# Side-chain swaps in an antibody Fv against an Ignisphaera DUF2283 protein

The target was a DUF2283 domain-containing protein from Ignisphaera, possibly just one domain of it.

Target sequence: MSGVKLMDEGNEEYVVDLKSLGNAKIIYNSVTDTLHIIIDEGEADKAMLLENNIVVRIRNGRVIEIGIPDITKIIQE

Starting Fv, with VH and VL each numbered sequentially: VH: EVQLVESGGGLVQPGGSLRLSCAASGFTFSGRPMHWVRQAPGKGLEWVASINVGRGWTYYADSVKGRFTISADTSKNTAYLQMNSLRAEDTAVYYCARQYNGGLYYWGQGTLVTVSS VL: DIQMTQSPSSLSASVGDRVTITCRASQRIDYFDLLAWYQQKPGKAPKLLIYSASRLLSGVPSRFSGSRSGTDFTLTISSLQPEDFATYYCQQSYNGRYITFGQGTKVEIK

Predicted starting complex, target first:
């Protein structure tokens, strides 16, 4: 269907499949205060730190997980 | 080209204060983290503080919490480390660094802080 | 918080030797894949070699490599060169909030 592309500092493109996001598993890790949006399980071949400390795990050029840190701080804003 | 230049180091007595500056060029501050990392003479690297400029969130090592304050002025493209209640163990070269992809890709050349009677 | 235990603290090797430095995280945490390796020569700022545990920064010689097995991370220099005399640090960062460096490994050439 549709995808959203992300660019890292090295100008590599990565795809977020919006259809797969609708089926993502959501887990909260209370130790790290991180909300994990798991699009695909398994090992990443790259992790990417975005501007707002959001971490993206990537396999074969596709995003498989998005981590949103400090989620309790964001909710309180 | 991206450059980071630290300044403000010097000799100070215990209990004193200093403010370090990290002037950035070749990029504009954004939501990517900026860090202060120090190295005591003959010792390893020690993380001191981080700021997420986009969110304004700050993080500190336990050894400096309550004494040091990291900040940034986006209009001057400059990060700061305000150091209060300085102790002899704070003597170190202080580096600022910018993080990309989990690594500290850009480092300044460092500024020496000496805390001695 | 994660502790990074780096070993050995120092080593001596000859030009041409294979050198291995190990860094162990105290526990698995969300983003230990954000592990980096640095080289530091006396009087200079650290220089990034490897990010994301195994990705070589552009311009770094291919004799450097990184790998991960669980919470164990390894930096390998396949054939030590005279310019590789330096101190090496591992560093983890979980999502830009908290950074932990290993204690460092000084590589001396015999």
């Amino acid at each position: 269907m549709s995808g959203v592309k992300l660019m890292d500092e090295g100008n590599e493109e990565y795809v977020v499949d919006l259809k797969s996001l609708g089926n993502a598993k959501i887990i909260y890790n209370s130790v790290t205060d991180t909300l994990h949006i798991i699009i695909d399980e398994g090992e990443a071949d790259k992790a990417m730190l975005l501007e707002n400390n959001i971490v993206v795990r990537i396999r074969n050029g596709r995003v498989i997980e998005i981590g949103i840190p400090d989620i309790t701080k964001i909710i309180q804003e | 080209e991206v450059q980071l230049v630290e300044s403000g180091g010097g000799l100070v007595q215990p209990g004193g204060s200093l403010r370090l500056s990290c002037a950035a060029s070749g990029f504009t501050f954004s939501g990517r983290p900026m860090h202060w990392v120090r190295q005591a003479p003959g010792k390893g690297l020690e993380w001191v503080a981080s700021i997420n400029v986009g969110r304004g969130w700050t993080y500190y090592a336990d050894s400096v919490k309550g004494r040091f304050t990291i900040s940034a002025d986006t209009s001057k493209n400059t990060a700061y480390l305000q150091m209060n209640s300085l102790r002899a163990e704070d003597t170190a070269v202080y580096y600022c660094a910018r993080q990309y992809n989990g690594g500290l890709y850009y480092w300044g050349q460092g500024t020496l802080v000496t805390v001695s009677s | 918080d994660i502790q990074m235990t780096q070993s050995p603290s120092s080593l001596s090797a000859s030009v041409g030797d294979r050198v291995t430095i190990t860094c162990r995280a105290s526990q698995r945490i969300d983003y230990f894949d954000l592990l980096a390796w640095y080289q530091q020569k006396p009087g200079k700022a650290p220089k990034l070699l490897i990010y994301s545990a195994s990705r070589l920064l552009s311009g770094v010689p291919s004799r450097f490599s990184g790998s991960r097995s669980g919470t164990d991370f390894t930096l390998t220099i396949s054939s030590l060169q005279p310019e590789d005399f330096a101190t090496y640090y591992c560093q983890q960062s979980y999502n830009g909030r908290y950074i932990t460096f290993g204690q460092g490994t000084k590589v001396e050439i015999k």

All structures and binding effects described here came from computation, not measurement.

## Trial 1: VH Tyr100 to Phe, VL Ile29 to Arg

VH Tyr100, in CDR-H3, lay against target Glu9, while VL Ile29, in CDR-L1, only grazed target Thr32. The double variant's predicted binding paralleled that of the starting design, which remained the template for further swaps. Phe100 kept the Glu9 contact, suggesting that the hydroxyl was dispensable, and Arg29 found no lasting partner.

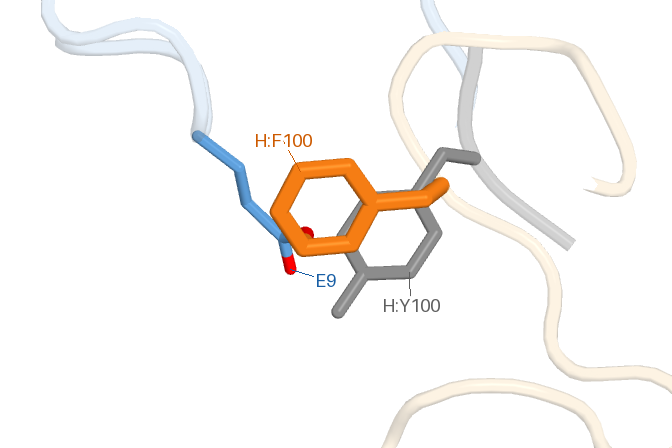
VH Tyr100 to Phe beside target Glu9, with the old side chain gray, the new one orange and target residues blue. Dashes in these pictures mark polar contacts in a single prediction; the discussion ignores those that don't recur across predictions.

## Trial 2: VL Arg55 to Ser, VL Asn95 to Ala

VL Arg55, in CDR-L2, formed a salt bridge and a backbone hydrogen bond with target Asp45 and leaned on Lys46. VL Asn95, in CDR-L3, rested against target Pro69. Computationally, this variant bound favorably compared with the template and replaced it.

Ser55 merely brushed Lys46, while Ala95 kept the Pro69 contact. A methyl group may suit that nonpolar ring better than an amide, but neither swap was tested alone.

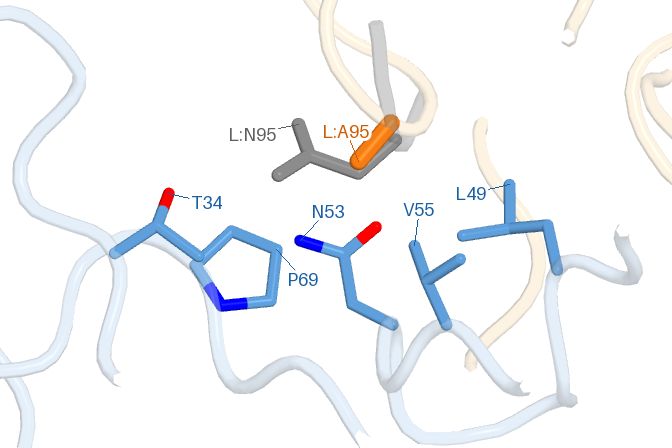
VL Asn95 to Ala among target Thr34, Leu49, Asn53, Val55 and Pro69.

## Trial 3: VL Arg97 to Asn

VL Arg97, in CDR-L3, hydrogen-bonded to the backbone of target Thr32 and lay against Asp70 in a salt bridge. This swap weakened the predicted interaction and was dropped. Asn97 hydrogen-bonded to target Asn53 and Asp70, but a short, neutral amide apparently could not replace arginine's charge and reach.

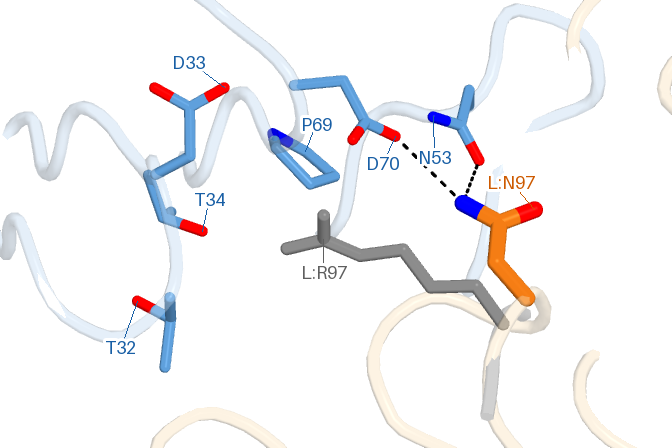
VL Arg97 to Asn near target Thr32, Asn53 and Asp70.

## Trial 4: VH Trp57 to Tyr, VL Asp33 to Glu

VH Trp57, in CDR-H2, covered target Asp70, Lys73 and Ile74. VL Asp33, in CDR-L1, made a salt bridge with target Arg57. The variant's modelled binding outperformed the template's, and both swaps were carried forward.

Tyr57 covered the same residues and added hydrogen bonds to Glu77 and the backbone of Lys73 and Ile74. Glu33 kept the salt bridge, though it sat near the like charge of target Glu43. Tyrosine's added bonds offer a plausible explanation, but the credit belongs to the pair.

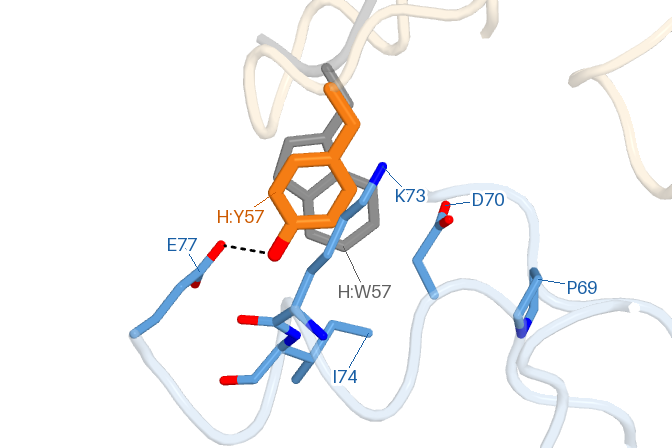
VH Trp57 to Tyr with target Asp70, Lys73, Ile74 and Glu77.

## Trial 5: VH Arg55 to Tyr, VH Tyr59 to Asn

In CDR-H2, VH Arg55 touched target Ile74 and paired with Glu77, while VH Tyr59 rested on and hydrogen-bonded to target Asp70. In the calculation, this variant bound unfavorably compared with the template and was set aside.

Tyr55 met target Asn52, Asn53 and Ile74 but could form no salt bridge, and Asn59 only skimmed Lys73. Losing the hold on either acidic residue could have been responsible.

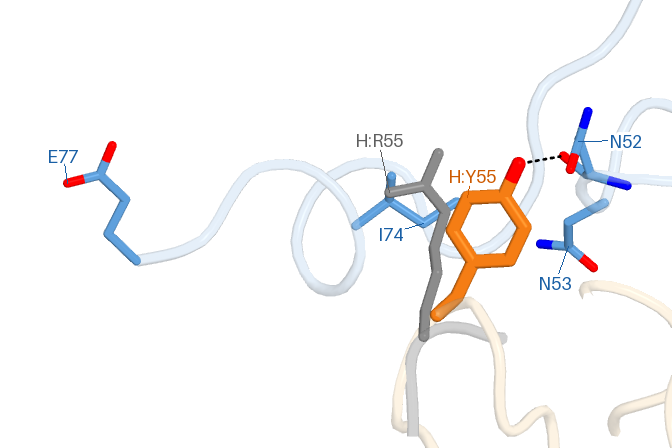
VH Arg55 to Tyr beside target Asn52, Asn53, Ile74 and Glu77.

## Trial 6: VH Thr58 to His, VL Arg97 to Lys

VH Thr58 had no consistent target contact. VL Arg97 engaged target Pro69 and Asp70 and hydrogen-bonded to Thr34 and the Thr32 backbone. Together the swaps weakened the predicted interaction, so the template stayed.

His58 also stayed clear of the target. Lys97 preserved the Asp70 salt bridge but lost the other partners. Arginine's broad guanidinium group probably supplied more than charge, although His58 may have contributed indirectly.

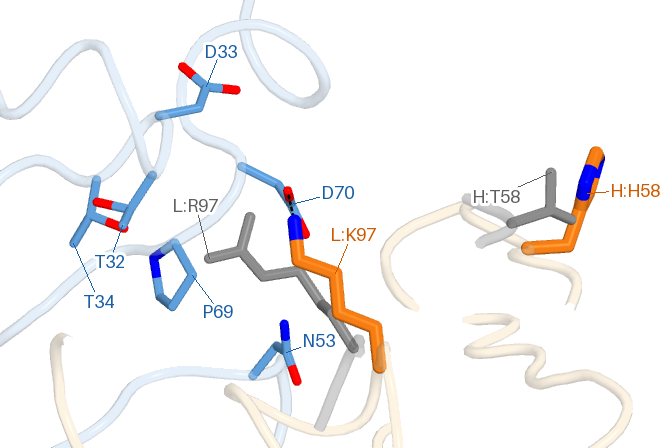
VL Arg97 to Lys and VH Thr58 to His, shown with target Thr32, Thr34, Pro69 and Asp70.

## Trial 7: VH Asn52 to Leu, VH Arg55 to Asn

VH Asn52, in CDR-H2, lightly touched target Asn52 and Asn53, while VH Arg55 reached target Ile74 and Glu77. The variant's computed binding underperformed the template's, and it was not kept. Leu52 settled against target Asn53, but Asn55 held nothing. The lost Glu77 salt bridge was one possible cause.

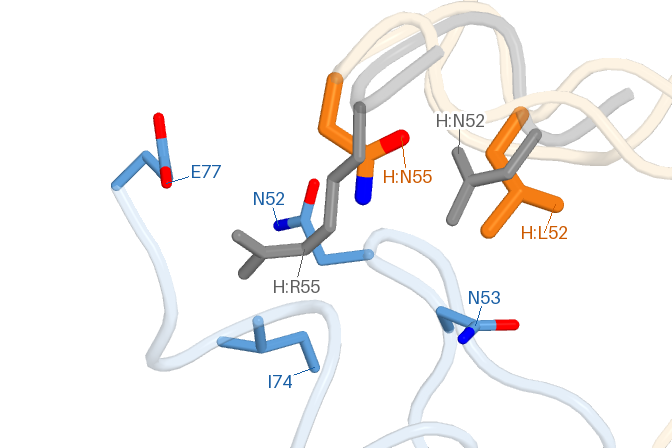
VH Arg55 to Asn and VH Asn52 to Leu near target Asn52, Asn53, Ile74 and Glu77.

## Trial 8: VH Tyr59 to Met

VH Tyr59 offered target Asp70 both a ring surface and a hydrogen bond. Computationally, the Met59 binder bound unfavorably compared with the template and was discarded.

Methionine, flexible and lacking a hydroxyl, made no stable contact, and the salt bridge from VH Arg55 to target Glu77 also disappeared. This single swap suggested that Tyr59 mattered in its own right.

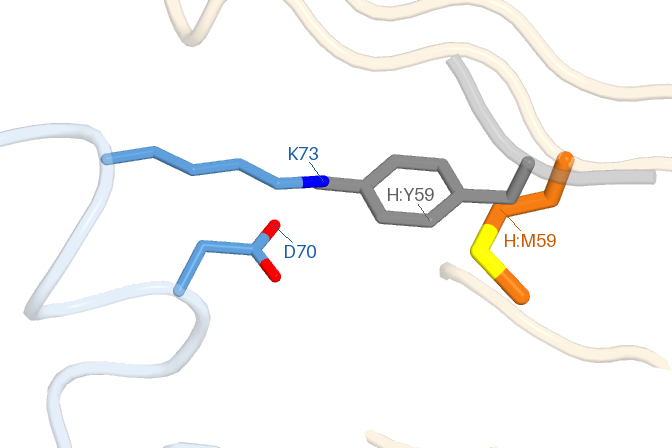
VH Tyr59 to Met beside target Asp70 and Lys73.

## Trial 9: VH Tyr59 to Asp, VL Glu33 to Arg

VH Tyr59 held target Asp70, and VL Glu33 paired with target Arg57 while lying near Glu43. These swaps weakened the modelled interaction and were not adopted. Neither new side chain kept a target contact. Each put a like charge where a favorable partner had been, so repulsion from Asp70, Arg57 or both was plausible.

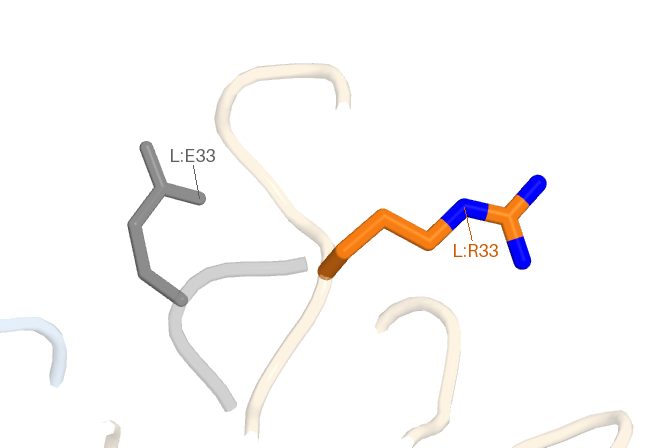
VL Glu33 to Arg, with the old binder laid onto the new pose and no target residue close enough to be drawn.

## Trial 10: VH Tyr105 to Phe

VH Tyr105, in CDR-H3, lay against target Glu9. The Phe105 variant's predicted binding paralleled the template's, and the template was retained. Phe105 no longer held Glu9, which suggested that this contact contributed little.

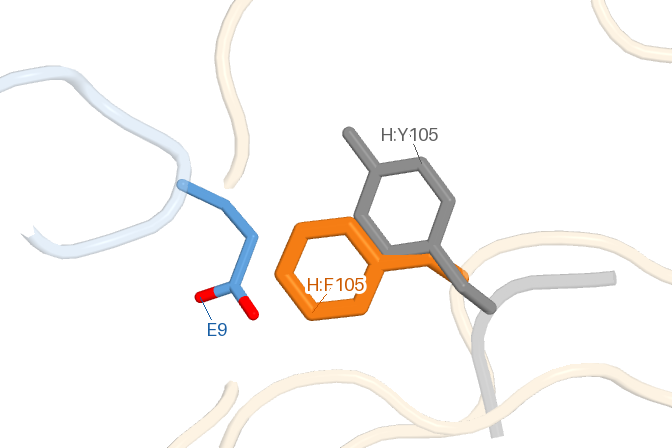
VH Tyr105 to Phe near target Glu9.

## Trial 11: VH Gly31 to Asn, VL Arg97 to Glu

VH Gly31, in CDR-H1, used its backbone to hydrogen-bond with target Glu51 and Asn52. VL Arg97 linked target Thr32, Thr34, Pro69 and Asp70. Computationally, this variant bound far less favorably than the template and was dropped.

No reliable bound arrangement emerged, so its contacts could not be read. Glu97 might have repelled Asp70, and a side chain at VH position 31 might have disturbed a backbone shape that glycine allowed.

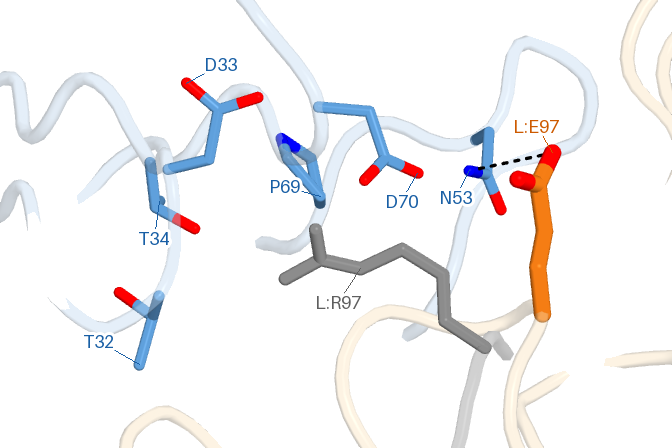
VL Arg97 to Glu, shown with target Thr32, Thr34, Pro69 and Asp70.

## Trial 12: VL Ser55 to Gln

VL Ser55 made only glancing contact with target Lys46. The swap left the predicted interaction essentially alone and was not carried forward. Glutamine's longer side chain rested against Lys46, but extra contact there apparently added little.

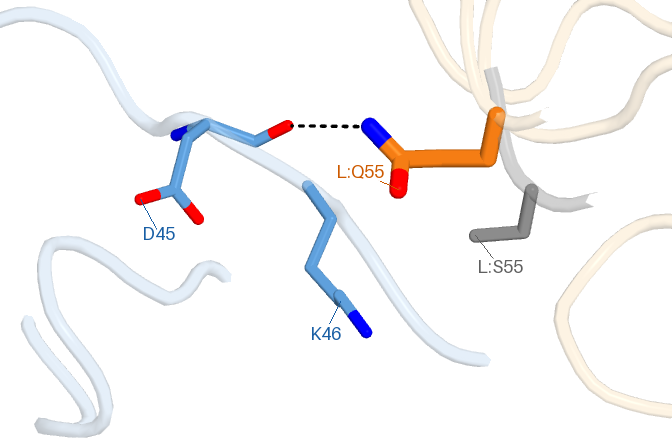
VL Ser55 to Gln beside target Asp45 and Lys46.

## Trial 13: VH Asn52 to Leu

VH Asn52 still only brushed target Asn52 and Asn53, and this time VH Arg55 was left in place. The Leu52 variant's computed binding outperformed the template's, making it the new template.

Leucine fitted against both asparagines, and VH Arg55 also gained contact with target Asn52. Closer packing apparently outweighed the loss of polar links from CDR-H1 to target Glu51. This pointed to Asn55 as the liability in trial 7.

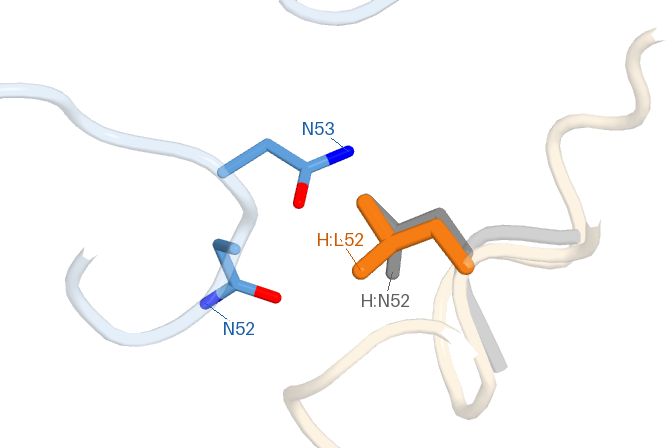
VH Asn52 to Leu with target Asn52 and Asn53.

## Trial 14: VL Tyr31 to Phe, VL Tyr94 to Asp

VL Tyr31, in CDR-L1, lay across target His36, Val55, Arg57, Glu65 and Gly67, hydrogen-bonding to His36 and Glu65. VL Tyr94, in CDR-L3, touched target Thr32. In the calculation, this variant bound favorably compared with the template and took its place.

Phe31 gave up the hydrogen bonds and Glu65, kept the other contacts and added Thr34. Asp94 had no regular partner. This strand surface may prefer a plain ring, which carries no hydroxyl to strip of water, but the swaps were not separated.

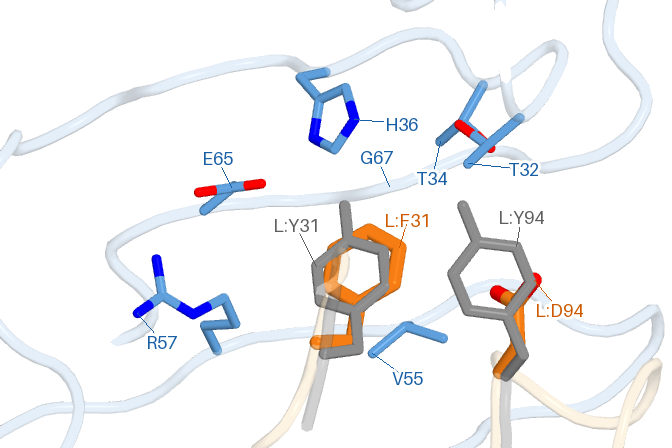
VL Tyr31 to Phe and VL Tyr94 to Asp near target Thr32, Thr34, His36, Val55, Arg57, Glu65 and Gly67.

## Trial 15: VL Ala95 to Trp

VL Ala95 sat in light contact with target Leu49, Asn53, Val55 and Pro69. The swap greatly weakened the predicted interaction and was rejected.

Trp95 pressed against target Thr34, Val55 and Pro69, while VH Leu52, Tyr59 and Asn101 each lost a contact. The bulky indole probably overfilled a tight space and shifted VH out of position.

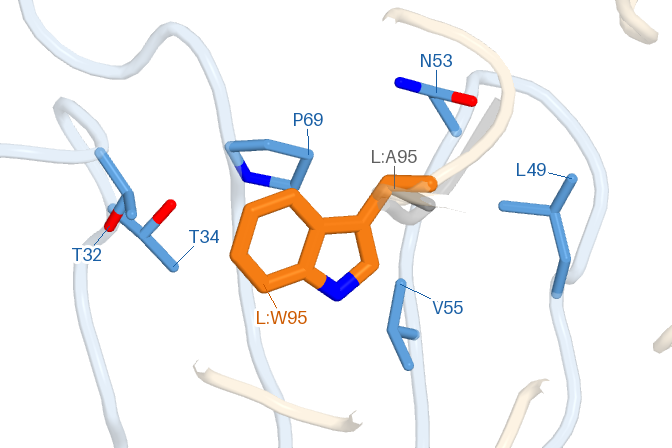
VL Ala95 to Trp among target Thr34, Leu49, Asn53, Val55 and Pro69.

## Trial 16: VH Pro33 to Asn

VH Pro33, in CDR-H1, rested on target Leu49. The Asn33 variant's modelled binding paralleled the template's, so proline stayed. Asn33 hydrogen-bonded to target Asn53 instead, while VH Leu52 and VL Gly96 lost their contacts with that residue. Gains and losses seemed to cancel.

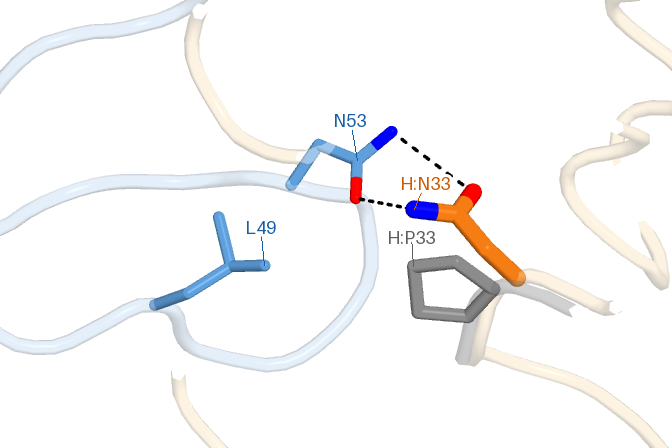
VH Pro33 to Asn with target Leu49 and Asn53.

## Trial 17: VL Phe32 to Asp

VL Phe32, in CDR-L1, only grazed target Arg57. Computationally, the Asp32 binder bound comparably to the template, which was kept. Aspartate formed no salt bridge with Arg57, a reminder that a nearby opposite charge does not guarantee a pairing. VL Arg68 lost its links to target Glu43 and Ala44 at no evident net cost.

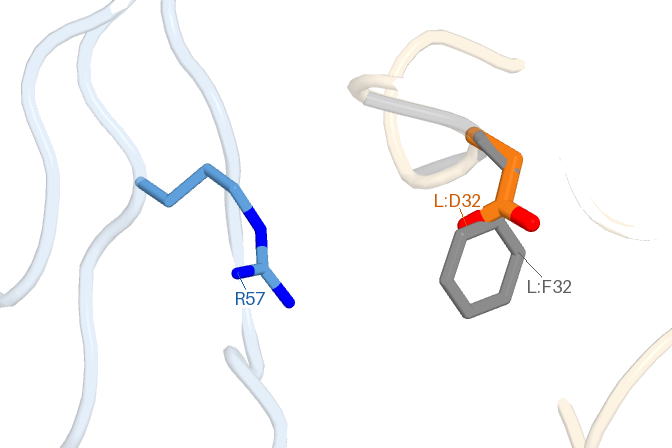
VL Phe32 to Asp near target Arg57.

## Trial 18: VH Pro33 to Asn, VL Ile99 to Leu

VH Pro33 lay against target Leu49, and VL Ile99, in CDR-L3, had no sustained target contact. The pair left the predicted interaction about where it was, and the template stood. Asn33 again traded Leu49 for a hydrogen bond to Asn53. Leu99 stayed off the target and appeared to add nothing.

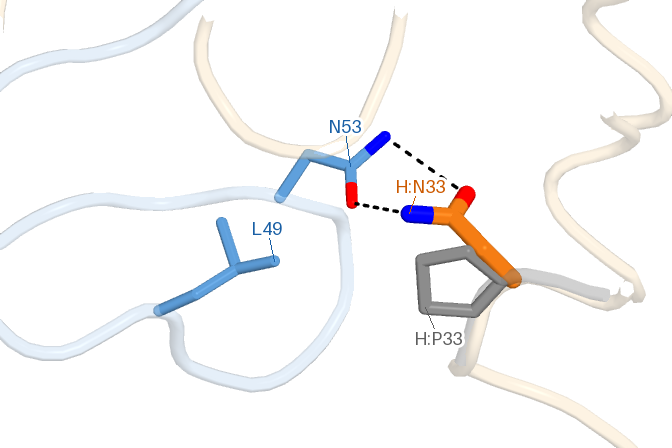
VH Pro33 to Asn beside target Leu49 and Asn53.

## The final design

The best design came from trial 14. It carried Leu52 and Tyr57 in VH, and Phe31, Glu33, Ser55, Asp94 and Ala95 in VL. It was predicted to bind far better than the starting Fv, with a confidently modelled interface.

Final sequence: VH: EVQLVESGGGLVQPGGSLRLSCAASGFTFSGRPMHWVRQAPGKGLEWVASILVGRGYTYYADSVKGRFTISADTSKNTAYLQMNSLRAEDTAVYYCARQYNGGLYYWGQGTLVTVSS VL: DIQMTQSPSSLSASVGDRVTITCRASQRIDFFELLAWYQQKPGKAPKLLIYSASSLLSGVPSRFSGSRSGTDFTLTISSLQPEDFATYYCQQSDAGRYITFGQGTKVEIK

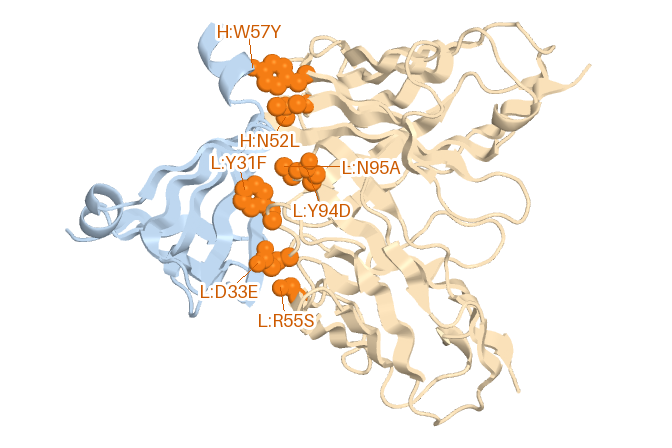
The whole final complex, with the target pale blue, the binder pale orange and side chains that differ from the start as orange spheres.

## What the predictions favored for this target

Around target Asp70, the predictions favored arginine at VL 97, for charge and hydrogen bonding, and tyrosine at VH 59, for its ring and hydroxyl. Beside them, the best design used VH Tyr57 against target Lys73 and Ile74, VH Arg55 to pair with Glu77, and VH Leu52 to cover Asn52 and Asn53.

On the target's strands, the favored arrangement placed an aromatic ring at VL 31 over His36 and Val55, an acidic side chain at VL 33 opposite Arg57, and a small residue at VL 95. The particular choices of VH Tyr57 and VL Phe31, Glu33 and Ala95 rested on paired swaps and were less certain than VH Leu52. VH 33, 100 and 105 and VL 32 and 55 tolerated the substitutions tried.

The predictions argued against great bulk at VL 95, against giving up VL Arg97, VH Tyr59 or VH Arg55, and, on the evidence of paired swaps, against placing like charges opposite target Asp70 or Arg57.